The target was a rhodanese domain-containing protein from the flowering-plant group Mesangiospermae, and the chain shown may be one domain of it. Rhodanese domains are best known for handling sulfur through a cysteine held in a loop.

Target sequence: MAEASADAVVTIDVYKAKDLIHSGHRYIDVRTTEEFKKGHLDVENIVNIPYMFITPEGRSKNPQFLEQVSSAFSKDDSLVVGCQSGVRSTYATTDLQSAGFIHVSNMGGGYAAWIENGFGVKKPQEEMEQDEL

The binder was a 93-residue minibinder built from four helices.

Starting design: QEEEEEEEEEESEETREIVRLLFRSKRLKARKGASKKRLKRILRRIARYIVDNFPPEPDLMLDILLDAEDLIFLKKEVKKLLAARSAEAAQQQ

Co-folded model of the target and the binder:
Amino acid sequence: MAEASADAVVTIDVYKAKDLIHSGHRYIDVRTTEEFKKGHLDVENIVNIPYMFITPEGRSKNPQFLEQVSSAFSKDDSLVVGCQSGVRSTYATTDLQSAGFIHVSNMGGGYAAWIENGFGVKKPQEEMEQDEL
Amino acid sequence: QEEEEEEEEEESEETREIVRLLFRSKRLKARKGASKKRLKRILRRIARYIVDNFPPEPDLMLDILLDAEDLIFLKKEVKKLLAARSAEAAQQQ
């Protein structure tokens, strides 16, 4: 299938994303830092750059998103972008393409689809409630 | 008011109700000792509401407000409810 033009987001499933990452694509997790800490893909050189902030007052875009991605990557780098279920990362991929990143794909279904398919994740130590002592 | 990233001028009543239930689930989950049974009850209500009302997708709010495990649970519940409707339709031939 031909890939979408520069005006459209290329969305791939988690199986294709896994293959691309293993072949050298870098993964950007655009979820919040709090979400990332709860668990994320177990892939090399993962980077977390939030696309949105979520506060008691509401939600807002990260005004430094493009700058932060540009500091970590060049516009020619091959990137896969993902969030919780693929929605924030669709917006993030659109913004990156508009800024000149030409090899960016959105991981459809996001982190939820990744764990549902049993792919590797890193999580912090599981609940350290009192019943562990 | 948080209107960042909102593109629709008018939200359906169905979308508003789902969002209200999502915030309720988030508040419940933030409480120490939160009941997993009560959380799942809210998620089943959201699933039922989605299946019964064919709402415009509140998919950004689902993406933002649910943990990955809760999204997986919600999706499974939606599938179960849709399968049950298909079985009912087949039974009435």

Structures and changes in binding alike were computed, never measured. The target's site combined a loop running from Cys83 to Gly86, a helix bearing Val87, Arg88 and Tyr91, strand residues Met52, Ile54 and Arg59, and a second helix with Tyr111, Ala112, Ile115 and Glu116. It therefore offered greasy patches beside positive charge. In the starting model, binder helix 3 lay against the first helix and the strands through Leu60, Asp63 and Ile64, while binder helix 4 covered the second helix through Ala68, Leu71 and Ile72.

The first step combined methionine in place of Val19 on helix 1, lysine in place of Pro56 in a loop, and tyrosine in place of Leu65 at the end of helix 3. None of the old residues had a steady contact with the target. Affinity for the target after these three mutations was predicted to be improved, and they were carried forward. Tyr65 now rested on the target's Ile54, whereas Met19 and Lys56 still touched nothing steadily. The new aromatic contact may have contributed, but the mutations were not separated.

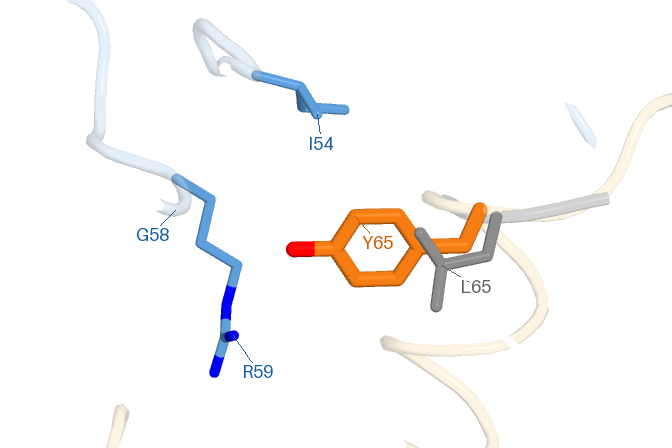
Tyrosine in place of Leu65, with the target's Ile54, Gly58 and Arg59 in blue, the old side chain in gray and the new one in orange. Each close-up shows one of several predicted models, with close polar atoms joined by dashes; the text follows the consensus of the predictions, so the two can differ.

The next step placed tyrosine at Lys36 on helix 2, tryptophan at Tyr65 and tyrosine at Asp67. Lys36 had no steady contact, Tyr65 lay on Ile54, and the loop residue Asp67 formed a salt bridge with the target's Lys38. Against the target, the triple variant was predicted to perform far worse than the best design so far, which was kept. The model gave no reliable placement for the new side chains. Tyrosine at 67 cannot replace the lost negative charge, a possible part of the cause.

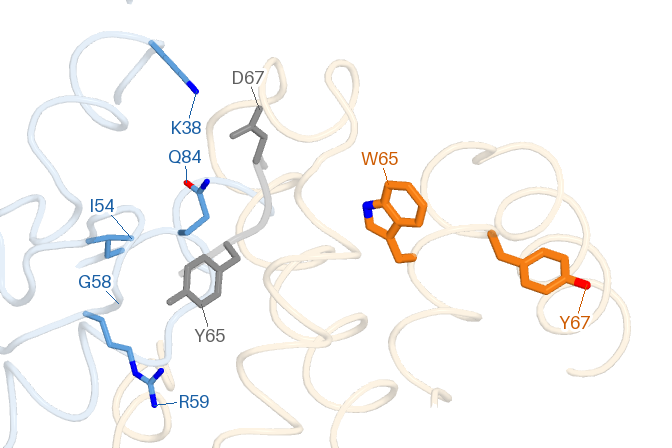
Tyrosine in place of Asp67 and tryptophan in place of Tyr65, laid onto the earlier design's pose near the target's Lys38, Ile54 and Arg59.

Asparagine in place of Asp59, arginine in place of Glu69 and tyrosine in place of Leu71 came next. Asp59 only grazed the target's Val87, Glu69 was marginally near Ile115 and Lys123, and Leu71 sat against Gln84 and Ala112. The predicted affinity of this variant, set against the best design so far, came out behind, so the mutations were dropped. Arg69 lay on Ile115, but Tyr71 exchanged Gln84 for Ser85, and Leu60 lost Tyr91. The bulkier ring at 71 may have disturbed the fit.

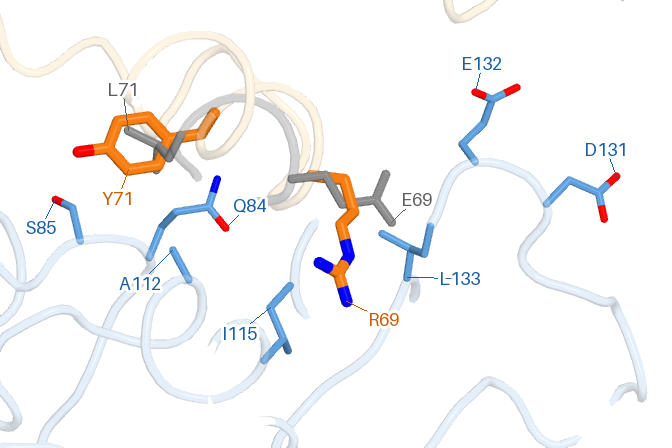
Tyrosine in place of Leu71 and arginine in place of Glu69, near the target's Gln84, Ser85, Ala112 and Ile115.

The following step joined tyrosine in place of Leu60, serine in place of Asp67 and methionine in place of Ala68. Leu60 lay against Val87 and Tyr91, Asp67 paired with Lys38, and the small Ala68 nestled against Tyr111, Ala112 and Ile115. The binder was thus altered at three contact positions, and its grip on the target was predicted to be greatly loosened. The best design so far stayed in place. No dependable complex was modelled; larger side chains at 60 and 68 may have been hard to accommodate.

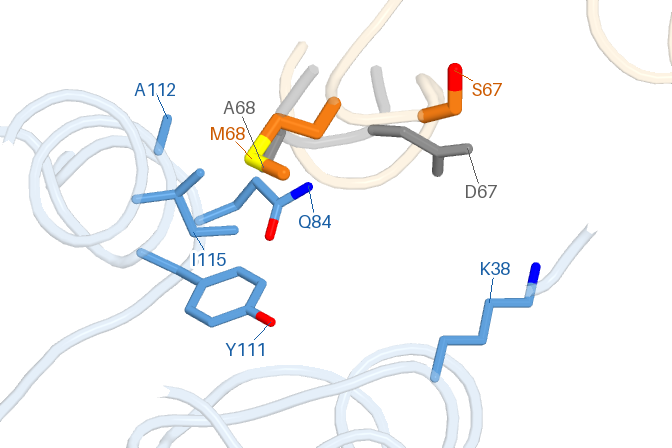
Methionine in place of Ala68 and serine in place of Asp67, near the target's Lys38, Tyr111, Ala112 and Ile115.

Phenylalanine then replaced Lys26 on helix 1, together with tryptophan in place of Asp59. Lys26 was only marginally near Ile54, and Asp59 grazed Val87. Under these two mutations, binding to the target was predicted to be about unaffected, and they were not carried forward. Phe26 gained a contact with the target's Pro56 and Trp59 still only grazed Val87, while Asp67 lost its salt bridge with Lys38. The gain and the loss may have offset each other.

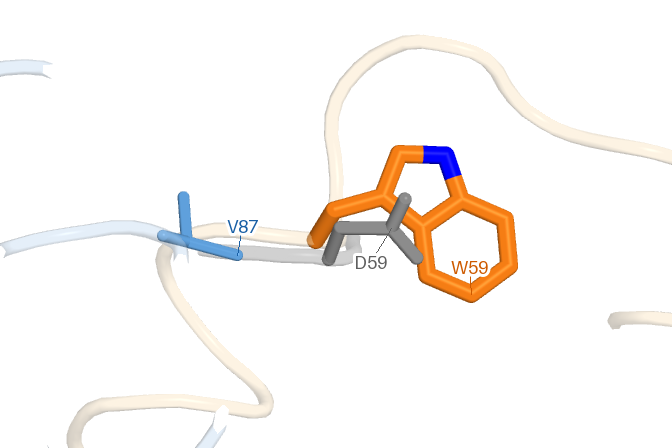
Tryptophan in place of Asp59, near the target's Val87.

Two neighbors on helix 3 changed next: leucine in place of Asp63 and valine in place of Ile64. Through its side chain, Asp63 hydrogen-bonded to Ser85 and to the backbone of Ser85 and Arg88, and it formed a salt bridge with Arg88; its own backbone also bonded to Arg88. Ile64 filled a space by Met52, Ile54 and Arg88. The binder with both mutations was expected to bind the target far less avidly than the best design so far, which remained the parent. The pose shifted, Leu63 touched only Ser85, and Val64 lost Met52. Leucine has no charge to offer Arg88, a likely reason.

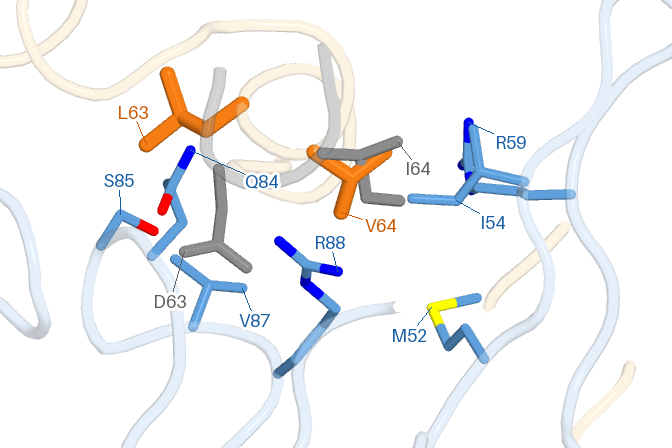
Leucine in place of Asp63 and valine in place of Ile64, near the target's Met52, Ile54, Ser85, Val87 and Arg88.

Glutamate in place of Asp59 was then paired with lysine in place of Ile72. Asp59 grazed Val87, while Ile72, on helix 4, lay against Ala112, Ile115 and Glu116. Affinity for the target after this pair was predicted to be much reduced, and neither mutation was kept. The model settled on no trustworthy pose. A charged lysine is a poor substitute for isoleucine against Ala112 and Ile115, which may explain the loss.

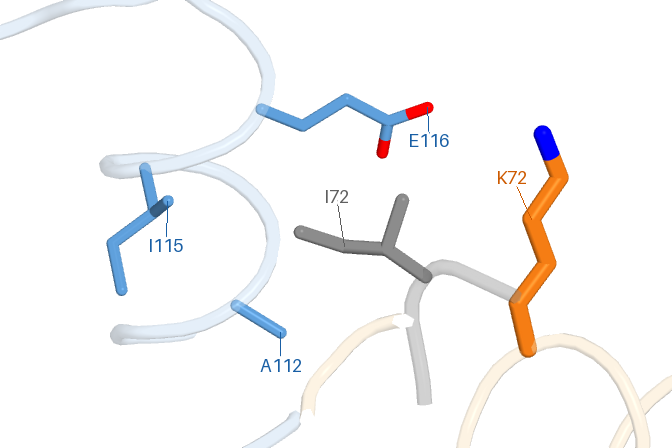
Lysine in place of Ile72, near the target's Ala112, Ile115 and Glu116.

Another step put histidine at Leu66, isoleucine at Glu69 and tryptophan at Ile72. Leu66 held Gln84 through a backbone hydrogen bond, Glu69 made only marginal contact with Ile115 and Lys123, and Ile72 had the greasy contacts just described. Against the target, this variant was predicted to perform far worse than the best design so far, which was retained. Its interface could not be modelled with confidence. Tryptophan's bulk at 72 is one plausible cause, though the three changes cannot be told apart.

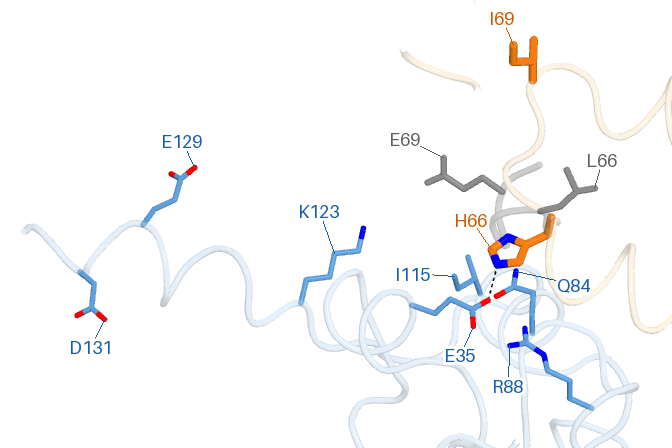
Histidine in place of Leu66 and isoleucine in place of Glu69, near the target's Gln84, Ile115 and Lys123.

Glutamine in place of Glu7 on helix 1 came with phenylalanine in place of Asp63 and tyrosine in place of Ile64. Glu7 had no steady contact; Asp63 held Ser85 and Arg88, and Ile64 lay on Met52, Ile54 and Arg88. The predicted affinity of the variant, set against the best design so far, came out far behind, and the parent was unchanged. No firm binding pose emerged. Phenylalanine at 63, like leucine, lacks the charge that paired with Arg88.

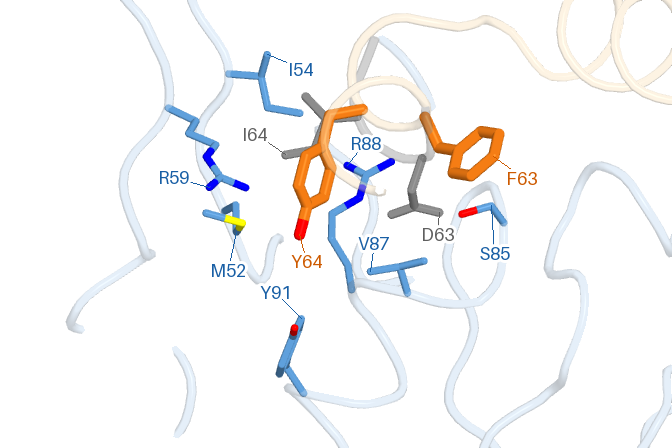
Phenylalanine in place of Asp63 and tyrosine in place of Ile64, near the target's Met52, Ile54, Ser85 and Arg88.

On helix 4, glutamine replaced Glu69 and isoleucine replaced Leu71. Glu69 was marginally near Ile115 and Lys123, and Leu71 covered Gln84 and Ala112. The binder was altered at these two positions, and its grip on the target was predicted to be tightened; both mutations were carried forward. Gln69 settled on Ile115 and Ile71 kept its predecessor's contacts. Elsewhere, Glu11 gained a salt bridge with Arg59 and Thr15 reached Pro56 and Glu57, while Asp67 lost Lys38. The added helix 1 contacts may have helped.

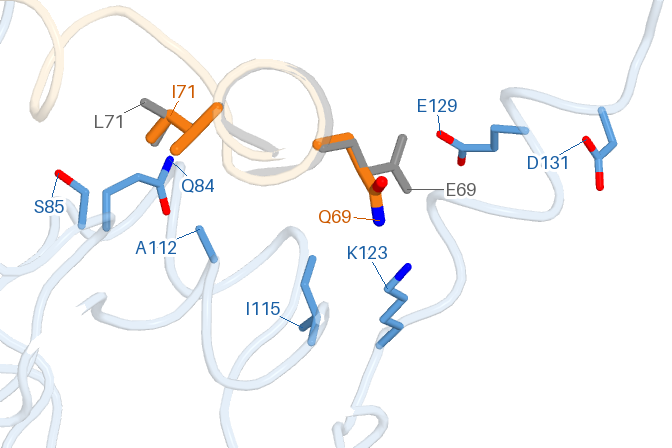
Isoleucine in place of Leu71 and glutamine in place of Glu69, near the target's Gln84, Ala112, Ile115 and Lys123.

Valine in place of Ile18 on helix 1 was next combined with glutamate in place of Gln69. Ile18 had no steady contact, and Gln69 lay on Ile115. Under this pair, binding to the target was predicted to be worse, so the parent stood. Glu69 still covered Ile115 and Asp67 regained Lys38, but the helix 1 contacts from Glu11 and Thr15 disappeared. Their loss may account for the drop.

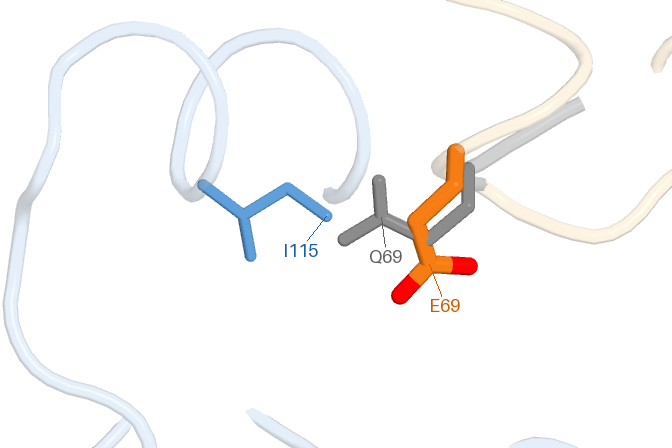
Glutamate in place of Gln69, near the target's Ile115.

Serine in place of Asp67 was then joined with glutamate in place of Gln69. Asp67 now merely brushed Gln84, and Gln69 again lay on Ile115. The binder with these mutations was expected to bind the target about as avidly as the best design so far, and they were not adopted. Ser67 brushed Gln84 as before, Glu69 kept Ile115, and Ser12 gained a contact with Glu57. The nearly unchanged local contacts fit the level result.

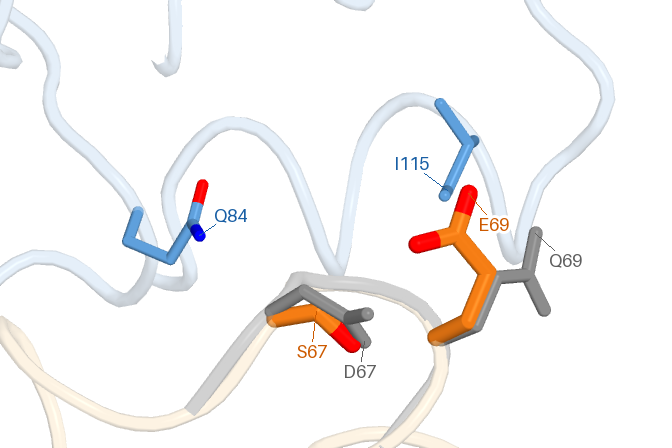
Glutamate in place of Gln69 and serine in place of Asp67, near the target's Gln84 and Ile115.

The next pair was serine in place of Ala30, at a site on helix 1 without steady contact, and arginine in place of Glu57, a loop residue that grazed Tyr91. Affinity for the target after these mutations was predicted to be much reduced, and the earlier design was kept. The pose shifted, neither new residue had a steady contact, and the helix 1 contacts with Arg59, Pro56 and Glu57 were lost. Reversing the charge at 57 may have suited the target's arginine-bearing surface poorly.

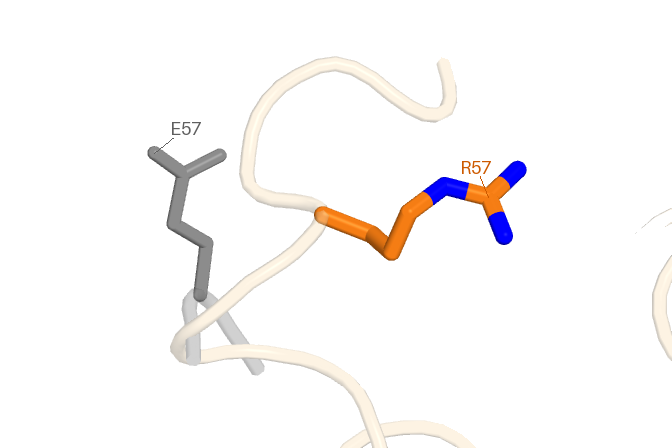
Arginine in place of Glu57, with the old binder laid onto the new pose and no target residue close enough to be drawn.

Leucine in place of Glu57 was then tried with glutamate in place of Ile64. Glu57 grazed Tyr91, and Ile64 lay among Met52, Ile54, Arg59 and Arg88. Against the target, the double variant was predicted to perform far worse than the best design so far, and it was set aside. The model could not place the complex securely. A charged side chain beside Met52 and Ile54 is a likely handicap.

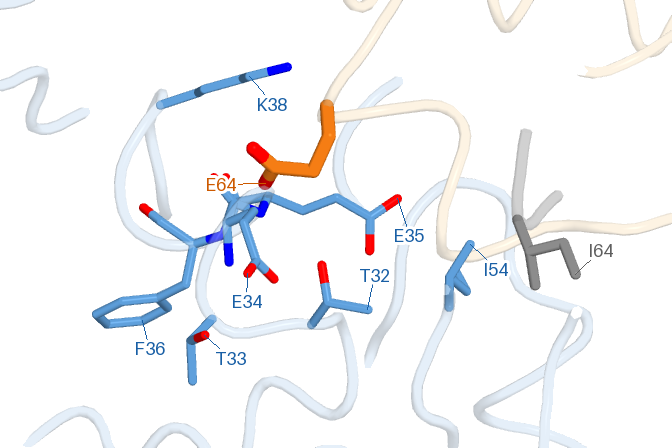
Glutamate in place of Ile64, laid onto the earlier design's pose near the target's Glu34, Glu35, Lys38 and Ile54.

Glutamine in place of Asp63 came with phenylalanine in place of Tyr65. Asp63 held Ser85 and Arg88; Tyr65 lay on Ile54 and hydrogen-bonded to Arg59. The predicted affinity of this variant, set against the best design so far, came out far behind, and nothing was carried forward. No reliable interface was found. Glutamine is polar but uncharged, and phenylalanine lacks tyrosine's hydroxyl, so either change could have cost contacts with arginine.

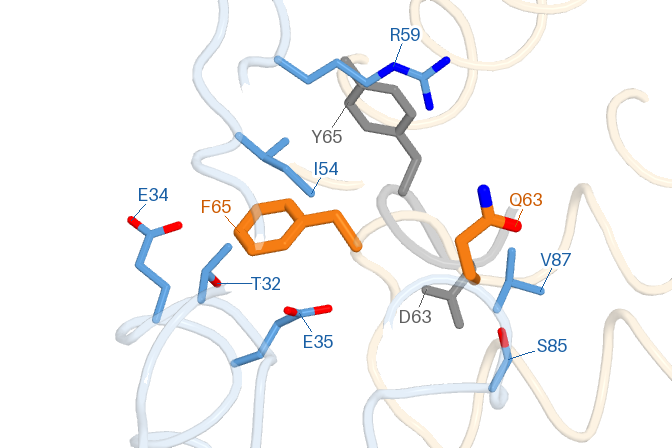
Glutamine in place of Asp63 and phenylalanine in place of Tyr65, near the target's Ile54, Arg59, Ser85 and Val87.

Serine in place of Asp63 was next paired with aspartate in place of Ile64. The first site supplied the charge facing Arg88, the second the greasy contact with Met52 and Ile54. The binder was altered at both, and its grip on the target was predicted to be greatly loosened, leaving the parent as it was. Again there was no credible pose. The pair removed the negative charge at 63 and put one where a greasy side chain had been, a probable mismatch.

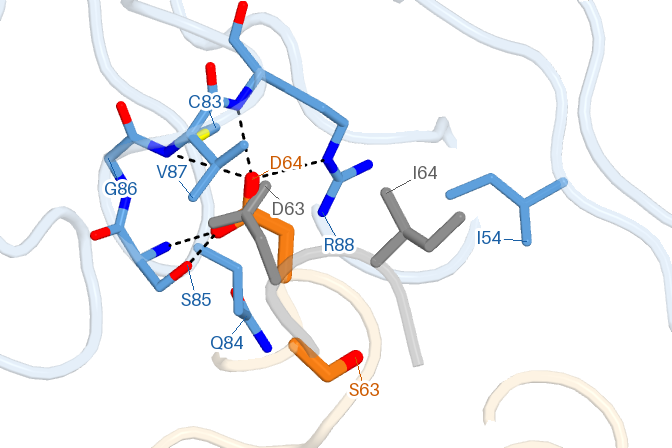
Aspartate in place of Ile64 and serine in place of Asp63, near the target's Ile54, Ser85, Val87 and Arg88.

Three residues without steady target contacts changed together: aspartate replaced Glu3 on helix 1, while methionine replaced Val78 and arginine replaced Ser86 on helix 4. Under these mutations, binding to the target was predicted to be far worse, and the best design so far was unchanged. The new residues also lacked steady contacts, but the pose shifted and Thr15 lost Pro56, Glu57 and Gly58. The contacts do not show why such distant changes had this effect.

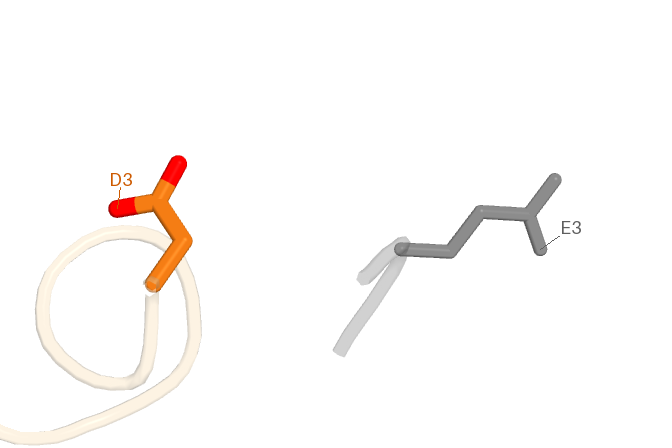
Aspartate in place of Glu3, with the old binder laid onto the new pose and no target residue close enough to be drawn.

Histidine in place of Arg16 on helix 1 was combined with glutamate in place of the loop residue Lys32. Arg16 skimmed Pro56 and Glu57, and Lys32 skimmed Leu133. The binder with both mutations was expected to bind the target less avidly than the best design so far, and they were not retained. His16 only skimmed Pro56, and Glu32 had no steady contact. Glu57 gained a salt bridge with Arg59, but Glu11 and Thr15 lost their contacts, a possible reason for the decline.

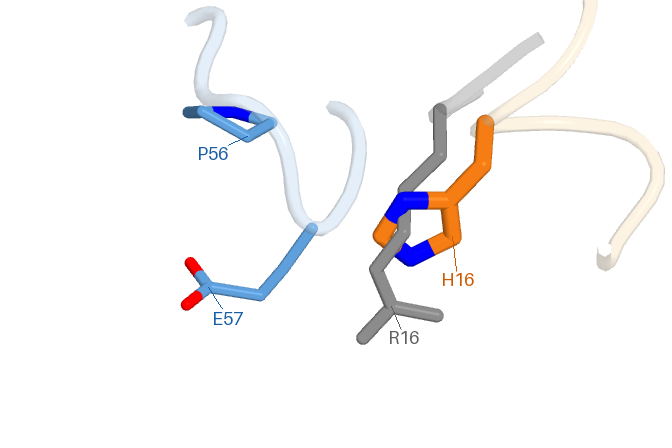
Histidine in place of Arg16, near the target's Pro56 and Glu57.

The best design overall therefore carried Met19, Lys56, Tyr65, Gln69 and Ile71, and was predicted to bind far better than the starting design, with a confidently modelled interface.

Final design: QEEEEEEEEEESEETREIMRLLFRSKRLKARKGASKKRLKRILRRIARYIVDNFPKEPDLMLDIYLDAQDIIFLKKEVKKLLAARSAEAAQQQ

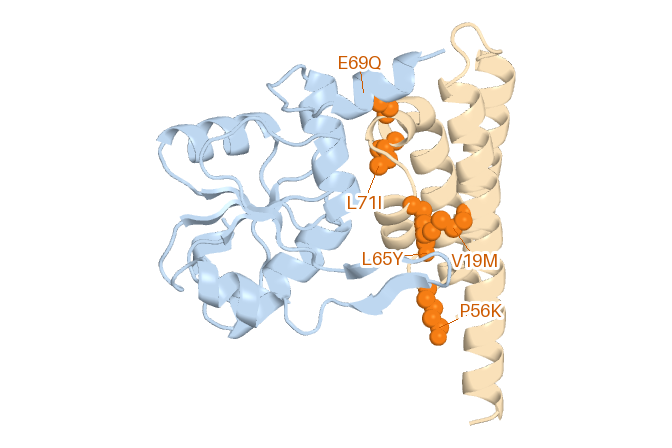
The whole final complex, with the target in pale blue, the binder in pale orange, and the side chains that differ from the start as orange spheres.

Overall, the predictions favor a binder that answers the target's positive charge and its greasy patches separately. At 63, aspartate suits Ser85 and Arg88: leucine, phenylalanine, glutamine and serine all accompanied large predicted losses, though always alongside other mutations. At 64, isoleucine suits Met52 and Ile54, and acidic replacements are best avoided; valine and tyrosine also fell in failed combinations. Tyrosine at 65 can both cover Ile54 and hydrogen-bond to Arg59, while tryptophan and phenylalanine there remain doubtful.

On helix 4, Ala68 and Ile72 fit the patch around Ala112 and Ile115, and the predictions give no support for methionine at 68, or for lysine or tryptophan at 72. Position 71 favors a compact aliphatic residue over tyrosine. At 69, glutamine and glutamate both cover Ile115, and their difference was never isolated. The salt bridge between Asp67 and Lys38 seems dispensable, since it was absent from the best design. Finally, the helix 1 contacts of Glu11 and Thr15 with the stretch from Pro56 to Arg59 seem worth preserving: they were lost, wholly or partly, in several weaker variants, even when the mutations lay elsewhere.